Engineer: The target is a Pseudomonas CENP-V/GFA domain-containing protein: MAIYACHCRDCQTWSGSSFAMHALMPEDAFTVSGEPVEYAYDEGGQHSVHSLCGVCHTRLYNTTSAAPGMKVLRVGTLDRSPDVTPMAHIWVKHKQPWLLLPAGVPSWPQSPSPEGFAQALSNAG

The starting nanobody, numbered sequentially like the target, is: QVQLQESGGGLVQPGGSLRLSCAASGSLFGLYAEGWYRQAPGKQREPVAISYPDGSLYYAEPVKGRFTISRDNAQNKVYLQMNSLKPEDTAVYYCWLFWLLTETASWGQGTQVTVSS

Folding the sequences together gives this model.
Amino acid sequence: MAIYACHCRDCQTWSGSSFAMHALMPEDAFTVSGEPVEYAYDEGGQHSVHSLCGVCHTRLYNTTSAAPGMKVLRVGTLDRSPDVTPMAHIWVKHKQPWLLLPAGVPSWPQSPSPEGFAQALSNAG
Amino acid sequence: QVQLQESGGGLVQPGGSLRLSCAASGSLFGLYAEGWYRQAPGKQREPVAISYPDGSLYYAEPVKGRFTISRDNAQNKVYLQMNSLKPEDTAVYYCWLFWLLTETASWGQGTQVTVSS
Repeated sequence: MAIYACHCRDCQTWSGSSFAMHALMPEDAFTVSGEPVEYAYDEGGQHSVHSLCGVCHTRLYNTTSAAPGMKVLRVGTLDRSPDVTPMAHIWVKHKQPWLLLPAGVPSWPQSPSPEGFAQALSNAG
Repeated sequence: QVQLQESGGGLVQPGGSLRLSCAASGSLFGLYAEGWYRQAPGKQREPVAISYPDGSLYYAEPVKGRFTISRDNAQNKVYLQMNSLKPEDTAVYYCWLFWLLTETASWGQGTQVTVSS
């Protein structure tokens, strides 16, 4: 699973944290426990359904008509989230200044080129 | 807009093989995932095989061990090698590219695969 961290200001606001981590996963690749609450909206001709924890209302994942049968995860909400690390950092021009990025992990001031991004993710090791 | 065109579909006997090809034109800036979906008559479109930039792969359970996704970066093509085909693999197969940050996709027009005696 390819995971990256986005430091843009929208991702900081949306996550309520210093950055957001995202991944697209097939819905059969993980298990949701409990009873999530759902919130649906339409934007730009796409229908999105967001699932939130029924207790704390933290956003867990969403679905999108652009990726049927898949879920976009908030990676920090996975039970195994301590076991995953981002393979790349994007939008570091807006990174909170107290954060130190790991040496040897690629970073970009804004969005990387597709070629550079794919290469950085493939070299994680 | 990235445009996608599939080829390589057709009629094949059970146990046979086909290789699907997808040609992409346009900018792939920020591309997160690429792969293949399929839609059988009367059913919903479903993911079949997905390739992520880190080399990790997803295969739907019914196709594991029989289908292989690959990419030719020099020609901007994505392939699906389909071996040991079964009648239940009969569907229209779609090439798909996905941009996670914008949650947008590009779809091909589809290519028909029919597995029949």

Analyst: All structures and binding effects discussed here are inferred by computation, not observed.

Engineer: The first step is Trp96Ile, in the binder's CDR3. What happens?

Analyst: It is predicted to be strongly deleterious, so the starting design remains the incumbent. Trp96 lies against target Leu24 and Ala67 and hydrogen-bonds to the backbone of Ala66. Isoleucine has neither the broad ring nor a side-chain donor, which may explain why the variant cannot be placed reliably.

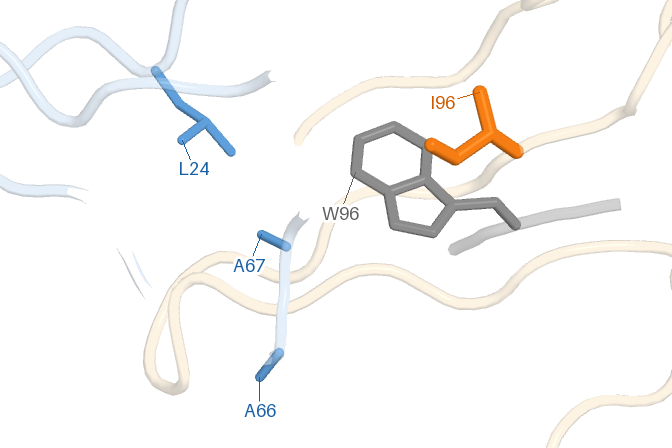
Trp96Ile beside target Leu24, Ala66 and Ala67, with the old side chain gray, the new one orange and target residues blue. Throughout, dashed lines are the polar contacts of just the one model drawn; the discussion ignores those that don't recur across predictions.

Engineer: What about Gly30Thr, in CDR1?

Analyst: That is predicted to weaken binding and is dropped. Neither residue touches the target consistently, but binder Leu100 loses target Ala23 and Val72. The effect seems indirect: perhaps a branched side chain disfavors a loop shape that glycine allows.

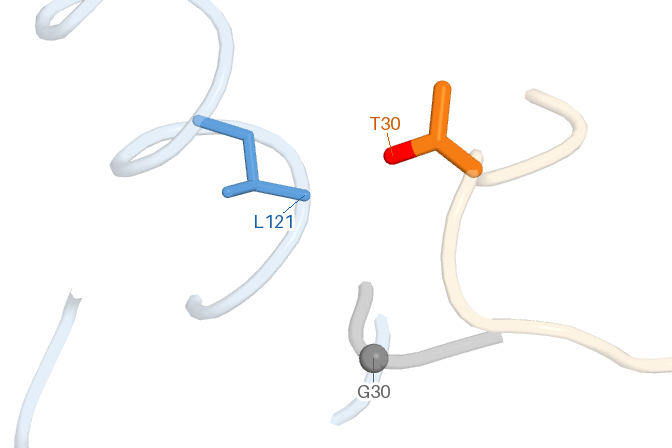
Gly30Thr with target Leu121, the old binder overlaid on the new pose.

Engineer: And Tyr52Phe/Glu103Gln, in CDR2 and CDR3?

Analyst: The pair is predicted to be beneficial and becomes the incumbent. Position 52 trades a hydrogen bond to the backbone of target Leu24 for nonpolar contact with Leu24 and Pro26. Gln103 keeps glutamate's hydrogen bonds to target Gln46 and Asn62, sheds the charge and also meets Val72. Both plausibly suit these greasy surroundings, but their contributions cannot be separated.

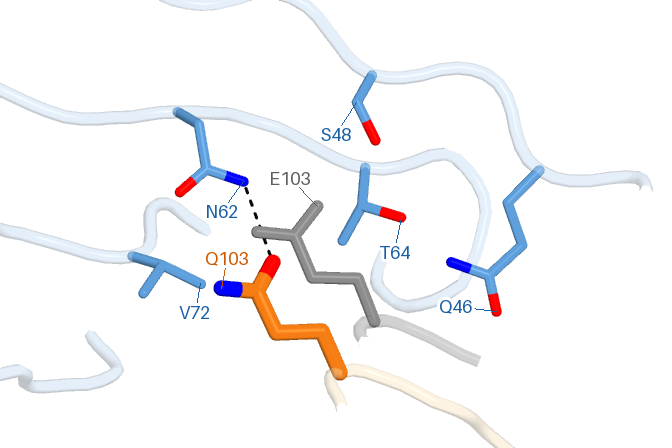
Glu103Gln among target Gln46, Ser48, Asn62, Thr64 and Val72.

Engineer: How does Leu101Ala, in CDR3, compare?

Analyst: It is predicted to be neutral, so the incumbent stays. Leucine rests on target Tyr4, Ile90 and Pro112, whereas alanine only grazes Cys6 and Cys11. Binder Asp54 also shifts from target Met1 to Ala2. Leucine's bulk apparently contributes little overall.

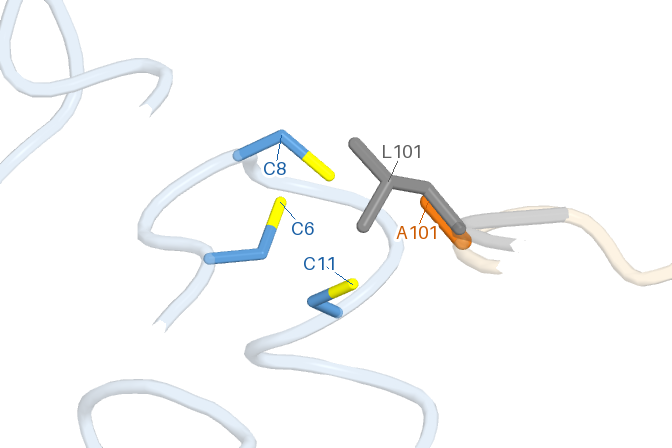
Leu101Ala near target Cys6, Cys8 and Cys11, with the old binder superimposed on the new pose.

Engineer: What does Tyr58Gln do in CDR2?

Analyst: This too is predicted to be neutral, and Tyr58 is retained. Tyrosine touches target Pro26 and Met70, while glutamine keeps only Pro26. The aromatic ring seems dispensable here.

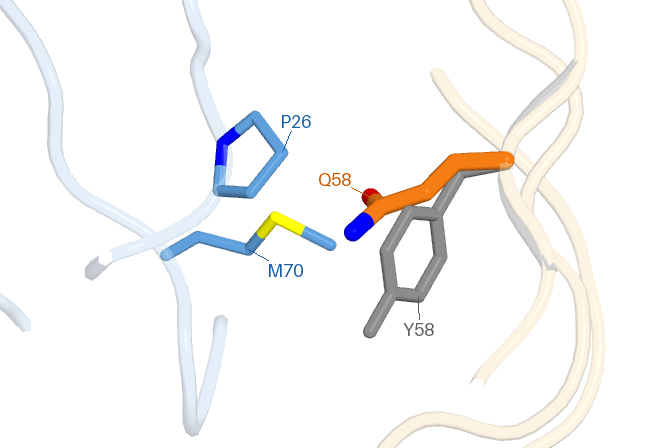
Tyr58Gln beside target Pro26 and Met70, with the old binder overlaid on the new pose.

Engineer: Suppose the substitution is Gln103Arg?

Analyst: Binding is predicted to be essentially unchanged, leaving the incumbent in place. Arginine gives up the hydrogen bonds to target Gln46 and Asn62 and the Val72 contact, and merely brushes Tyr4, Gln46 and Ala66. Gains elsewhere may compensate, including a hydrogen bond from binder Tyr58 to target Asp28.

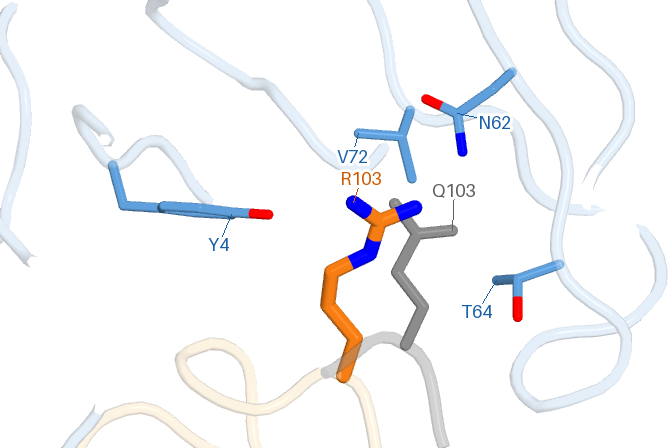
Gln103Arg with target Tyr4, Asn62, Thr64 and Val72.

Engineer: How does Leu100Tyr, in CDR3, fare?

Analyst: It is predicted to be deleterious and is discarded. Leucine nestles among target Ala2, Tyr4, Ala23, Leu24 and Val72, but tyrosine retains only Leu24. Neighboring binder Leu101 also loses target Tyr4. A large, flat ring probably fits this hydrophobic site poorly.

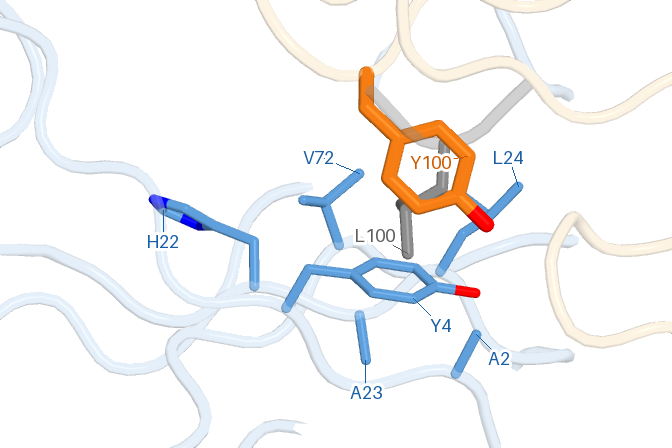
Leu100Tyr among target Ala2, Tyr4, His22, Ala23, Leu24 and Val72.

Engineer: What comes of Phe29Ala/Phe98Glu, in CDR1 and CDR3?

Analyst: Together they are predicted to weaken binding severely, and neither is kept. No dependable bound arrangement emerges. Binder Phe29 only skims target Ala118, while Phe98 covers Leu24, Thr64, Ala66 and Ala67. Putting a charge on that largely nonpolar patch is the likelier cause, though this step does not isolate it.

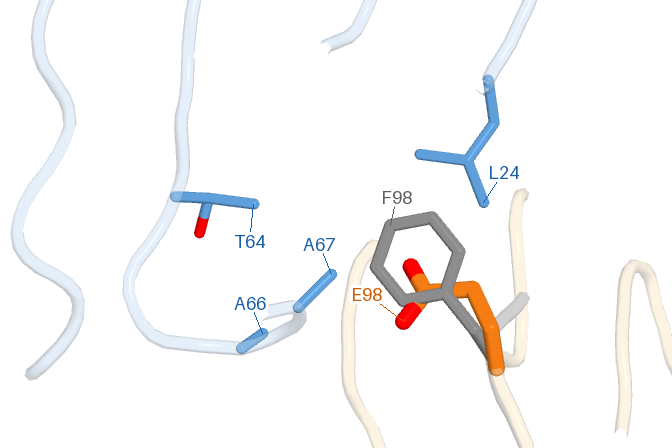
Phe98Glu with target Leu24, Thr64, Ala66 and Ala67.

Engineer: And Leu28Arg, in CDR1?

Analyst: The substitution is predicted to be neutral and is not adopted. In the incumbent, Leu28 has no stable partner, and arginine just reaches target Pro114. Binder Gly30 gains a backbone hydrogen bond with target Pro112 while Leu101 loses contact with that proline, so the rearrangements may cancel.

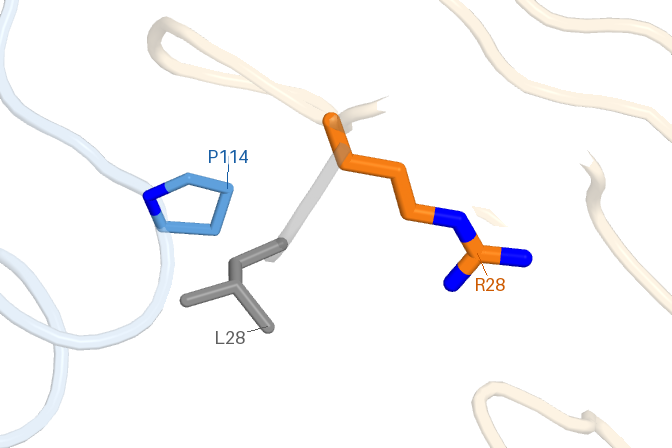
Leu28Arg near target Pro114, with the old binder superimposed on the new pose.

Engineer: What about Phe29Asp, next door?

Analyst: It is predicted to strengthen binding greatly and becomes the incumbent. Aspartate exchanges phenylalanine's glancing contact with target Ala118 for light contact along Ser111 to Pro114, which hardly explains the gain. However, binder Leu28 now rests on target Pro114, Gly30 forms a backbone-to-backbone hydrogen bond with Pro112, and Tyr32 bonds to the backbone of Ala2. Some contacts go, including binder Leu31 with target Phe117. Replacing an underused hydrophobic ring with a small, water-friendly group may let CDR1 settle better.

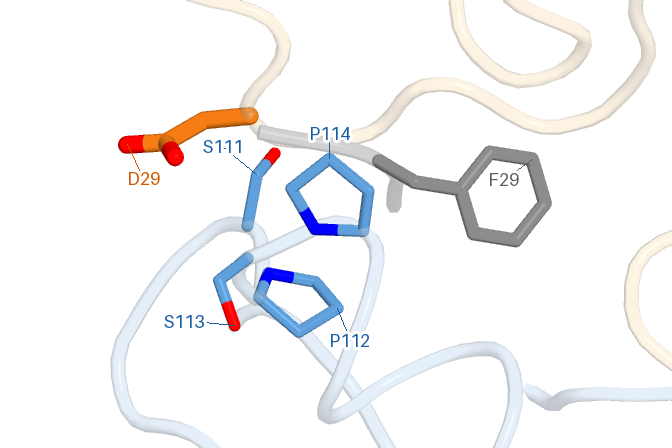
Phe29Asp alongside target Ser111, Pro112, Ser113 and Pro114, with the old binder overlaid on the new pose.

Engineer: How does Leu100Gly/Gln103Met turn out?

Analyst: The combination is predicted to be strongly deleterious, so the incumbent stands. Leu100 contacts target Tyr4, His22, Ala23 and Val72, whereas glycine scarcely reaches Tyr4. Met103 touches target His22 and Val72 and keeps its backbone bond to Gln46, but loses the bond to Asn62. Binder Leu101 also loses its backbone bond to target Tyr4. Since Arg103 is tolerated without the Asn62 bond, I suspect the emptied leucine site, but the two effects are entangled.

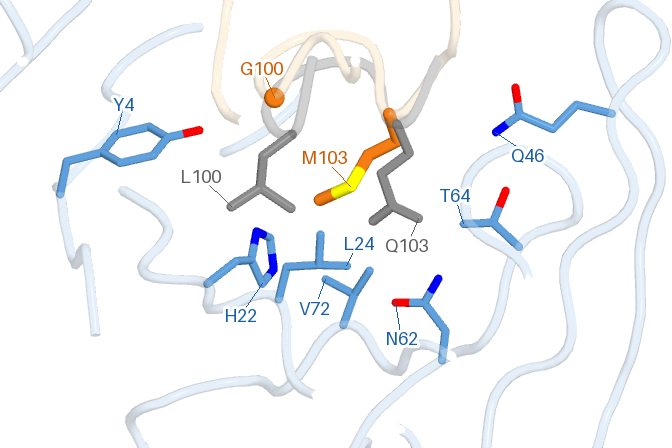
Leu100Gly/Gln103Met with target Tyr4, His22, Leu24, Gln46, Asn62, Thr64 and Val72.

Engineer: What does Leu101Arg do?

Analyst: It is predicted to be beneficial, giving a new incumbent. Arginine preserves leucine's backbone hydrogen bond to target Tyr4 and its contact with Cys6, and extends to Cys8 and Trp91. No salt bridge appears, so reach may be the advantage: a long side chain can lie along surface that leucine misses in this pose.

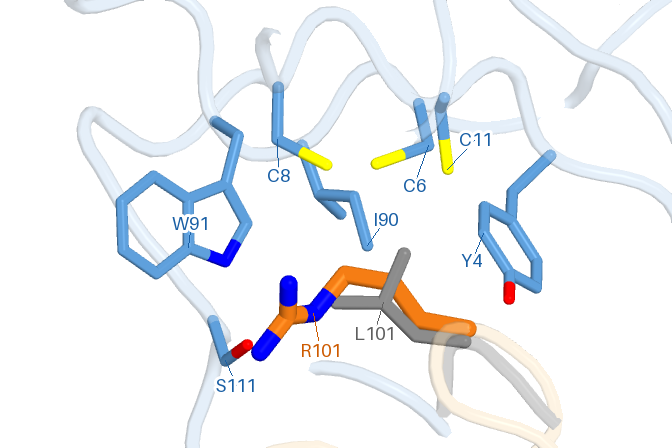
Leu101Arg among target Tyr4, Cys6, Cys8, Cys11, Ile90, Trp91 and Ser111.

Engineer: And Leu100Phe?

Analyst: Binding is predicted to weaken sharply, so Leu100 stays. Phenylalanine keeps target His22, Ala23 and Val72 but loses Tyr4, and binder Arg101 loses its backbone bond to that tyrosine. With both aromatic replacements faring poorly, shape seems to matter here beyond hydrophobicity.

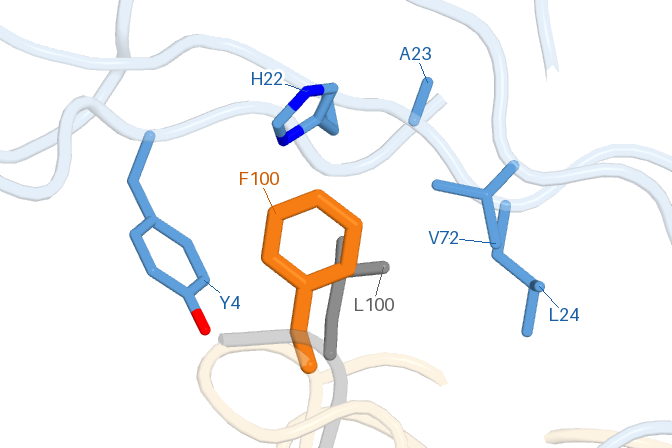
Leu100Phe with target Tyr4, His22, Ala23, Leu24 and Val72.

Engineer: What is the effect of Leu28Asp?

Analyst: It is predicted to be highly deleterious and is set aside. Leucine now sits against target Pro114, while aspartate only skirts Pro112 to Pro114. Binder Asp29 loses target Pro112 and Tyr32 loses Ala2, although Leu31 gains contacts. A carboxylate beside Asp29 may unsettle the loop through repulsion and lost nonpolar contact. The tolerated Arg28 carries the opposite charge and comes before Phe29Asp, when position 28 is disengaged.

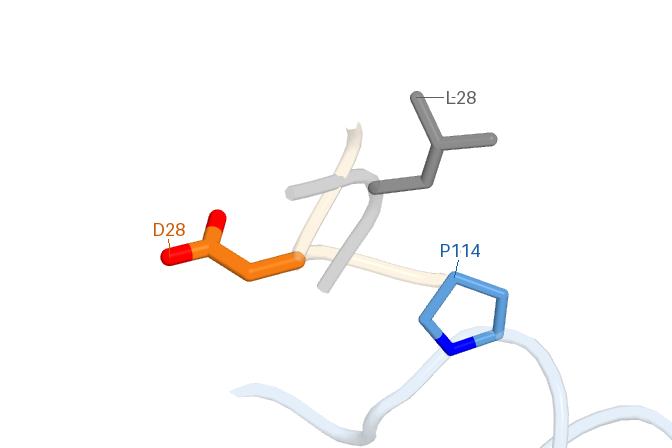
Leu28Asp beside target Pro114.

Engineer: How about Tyr58Leu?

Analyst: That is predicted to be neutral, and the incumbent is unchanged. Leucine keeps tyrosine's contact with target Pro26 and adds Met70, without evident benefit. As with glutamine, the position seems permissive.

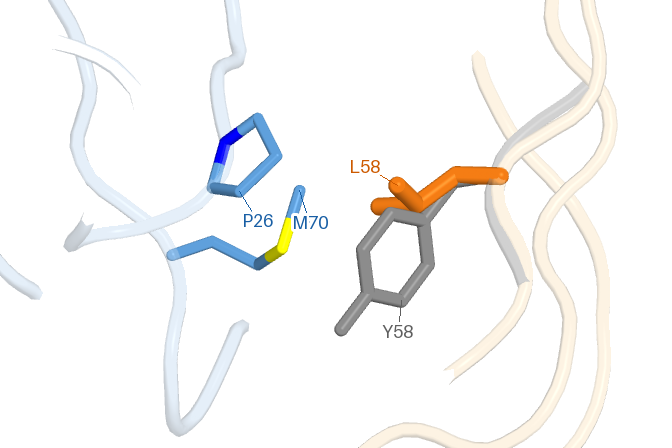
Tyr58Leu with target Pro26 and Met70.

Engineer: Which design comes out best overall?

Analyst: The one carrying Phe29Asp/Tyr52Phe/Leu101Arg/Glu103Gln, which has a confidently modelled interface and is predicted to bind far more strongly than the start: QVQLQESGGGLVQPGGSLRLSCAASGSLDGLYAEGWYRQAPGKQREPVAISFPDGSLYYAEPVKGRFTISRDNAQNKVYLQMNSLKPEDTAVYYCWLFWLRTQTASWGQGTQVTVSS

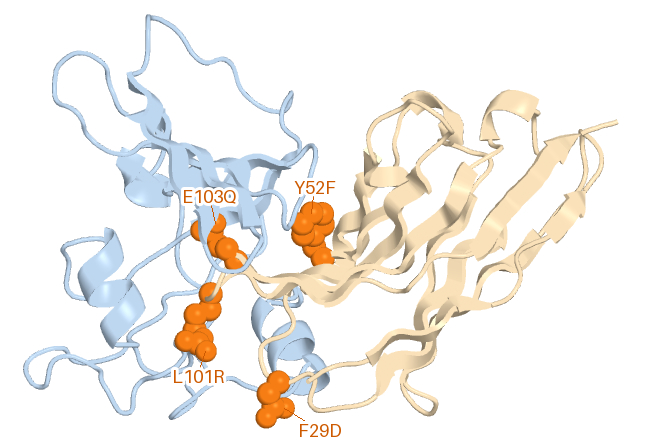
The whole final complex, with the target pale blue, the binder pale orange and side chains that differ from the start as orange spheres.

Engineer: So what does this target want from a binder?

Analyst: The predictions favor a hydrophobic CDR3 core: Trp96 and Phe98 over the target's Leu24, Ala66 and Ala67 patch, and leucine at 100 among Tyr4, His22, Ala23 and Val72. Beside it, they favor a long arginine at 101, reaching target Cys8 and Trp91 while its backbone bonds to Tyr4. Phe52 and Gln103 are favored as a pair, though 103 tolerates arginine and 58 accepts glutamine or leucine. Binder Tyr37 and Trp107 meet target Pro68, but their importance is untested.

In CDR1, the predictions favor Leu28, a small polar Asp29 and Gly30 along target Pro112 to Pro114. They argue against aspartate at 28, threonine at 30, isoleucine at 96 and aromatic rings at 100. Less certainly, because each comes with another substitution, they also disfavor a negative charge at 98 and removing the side chain at 100.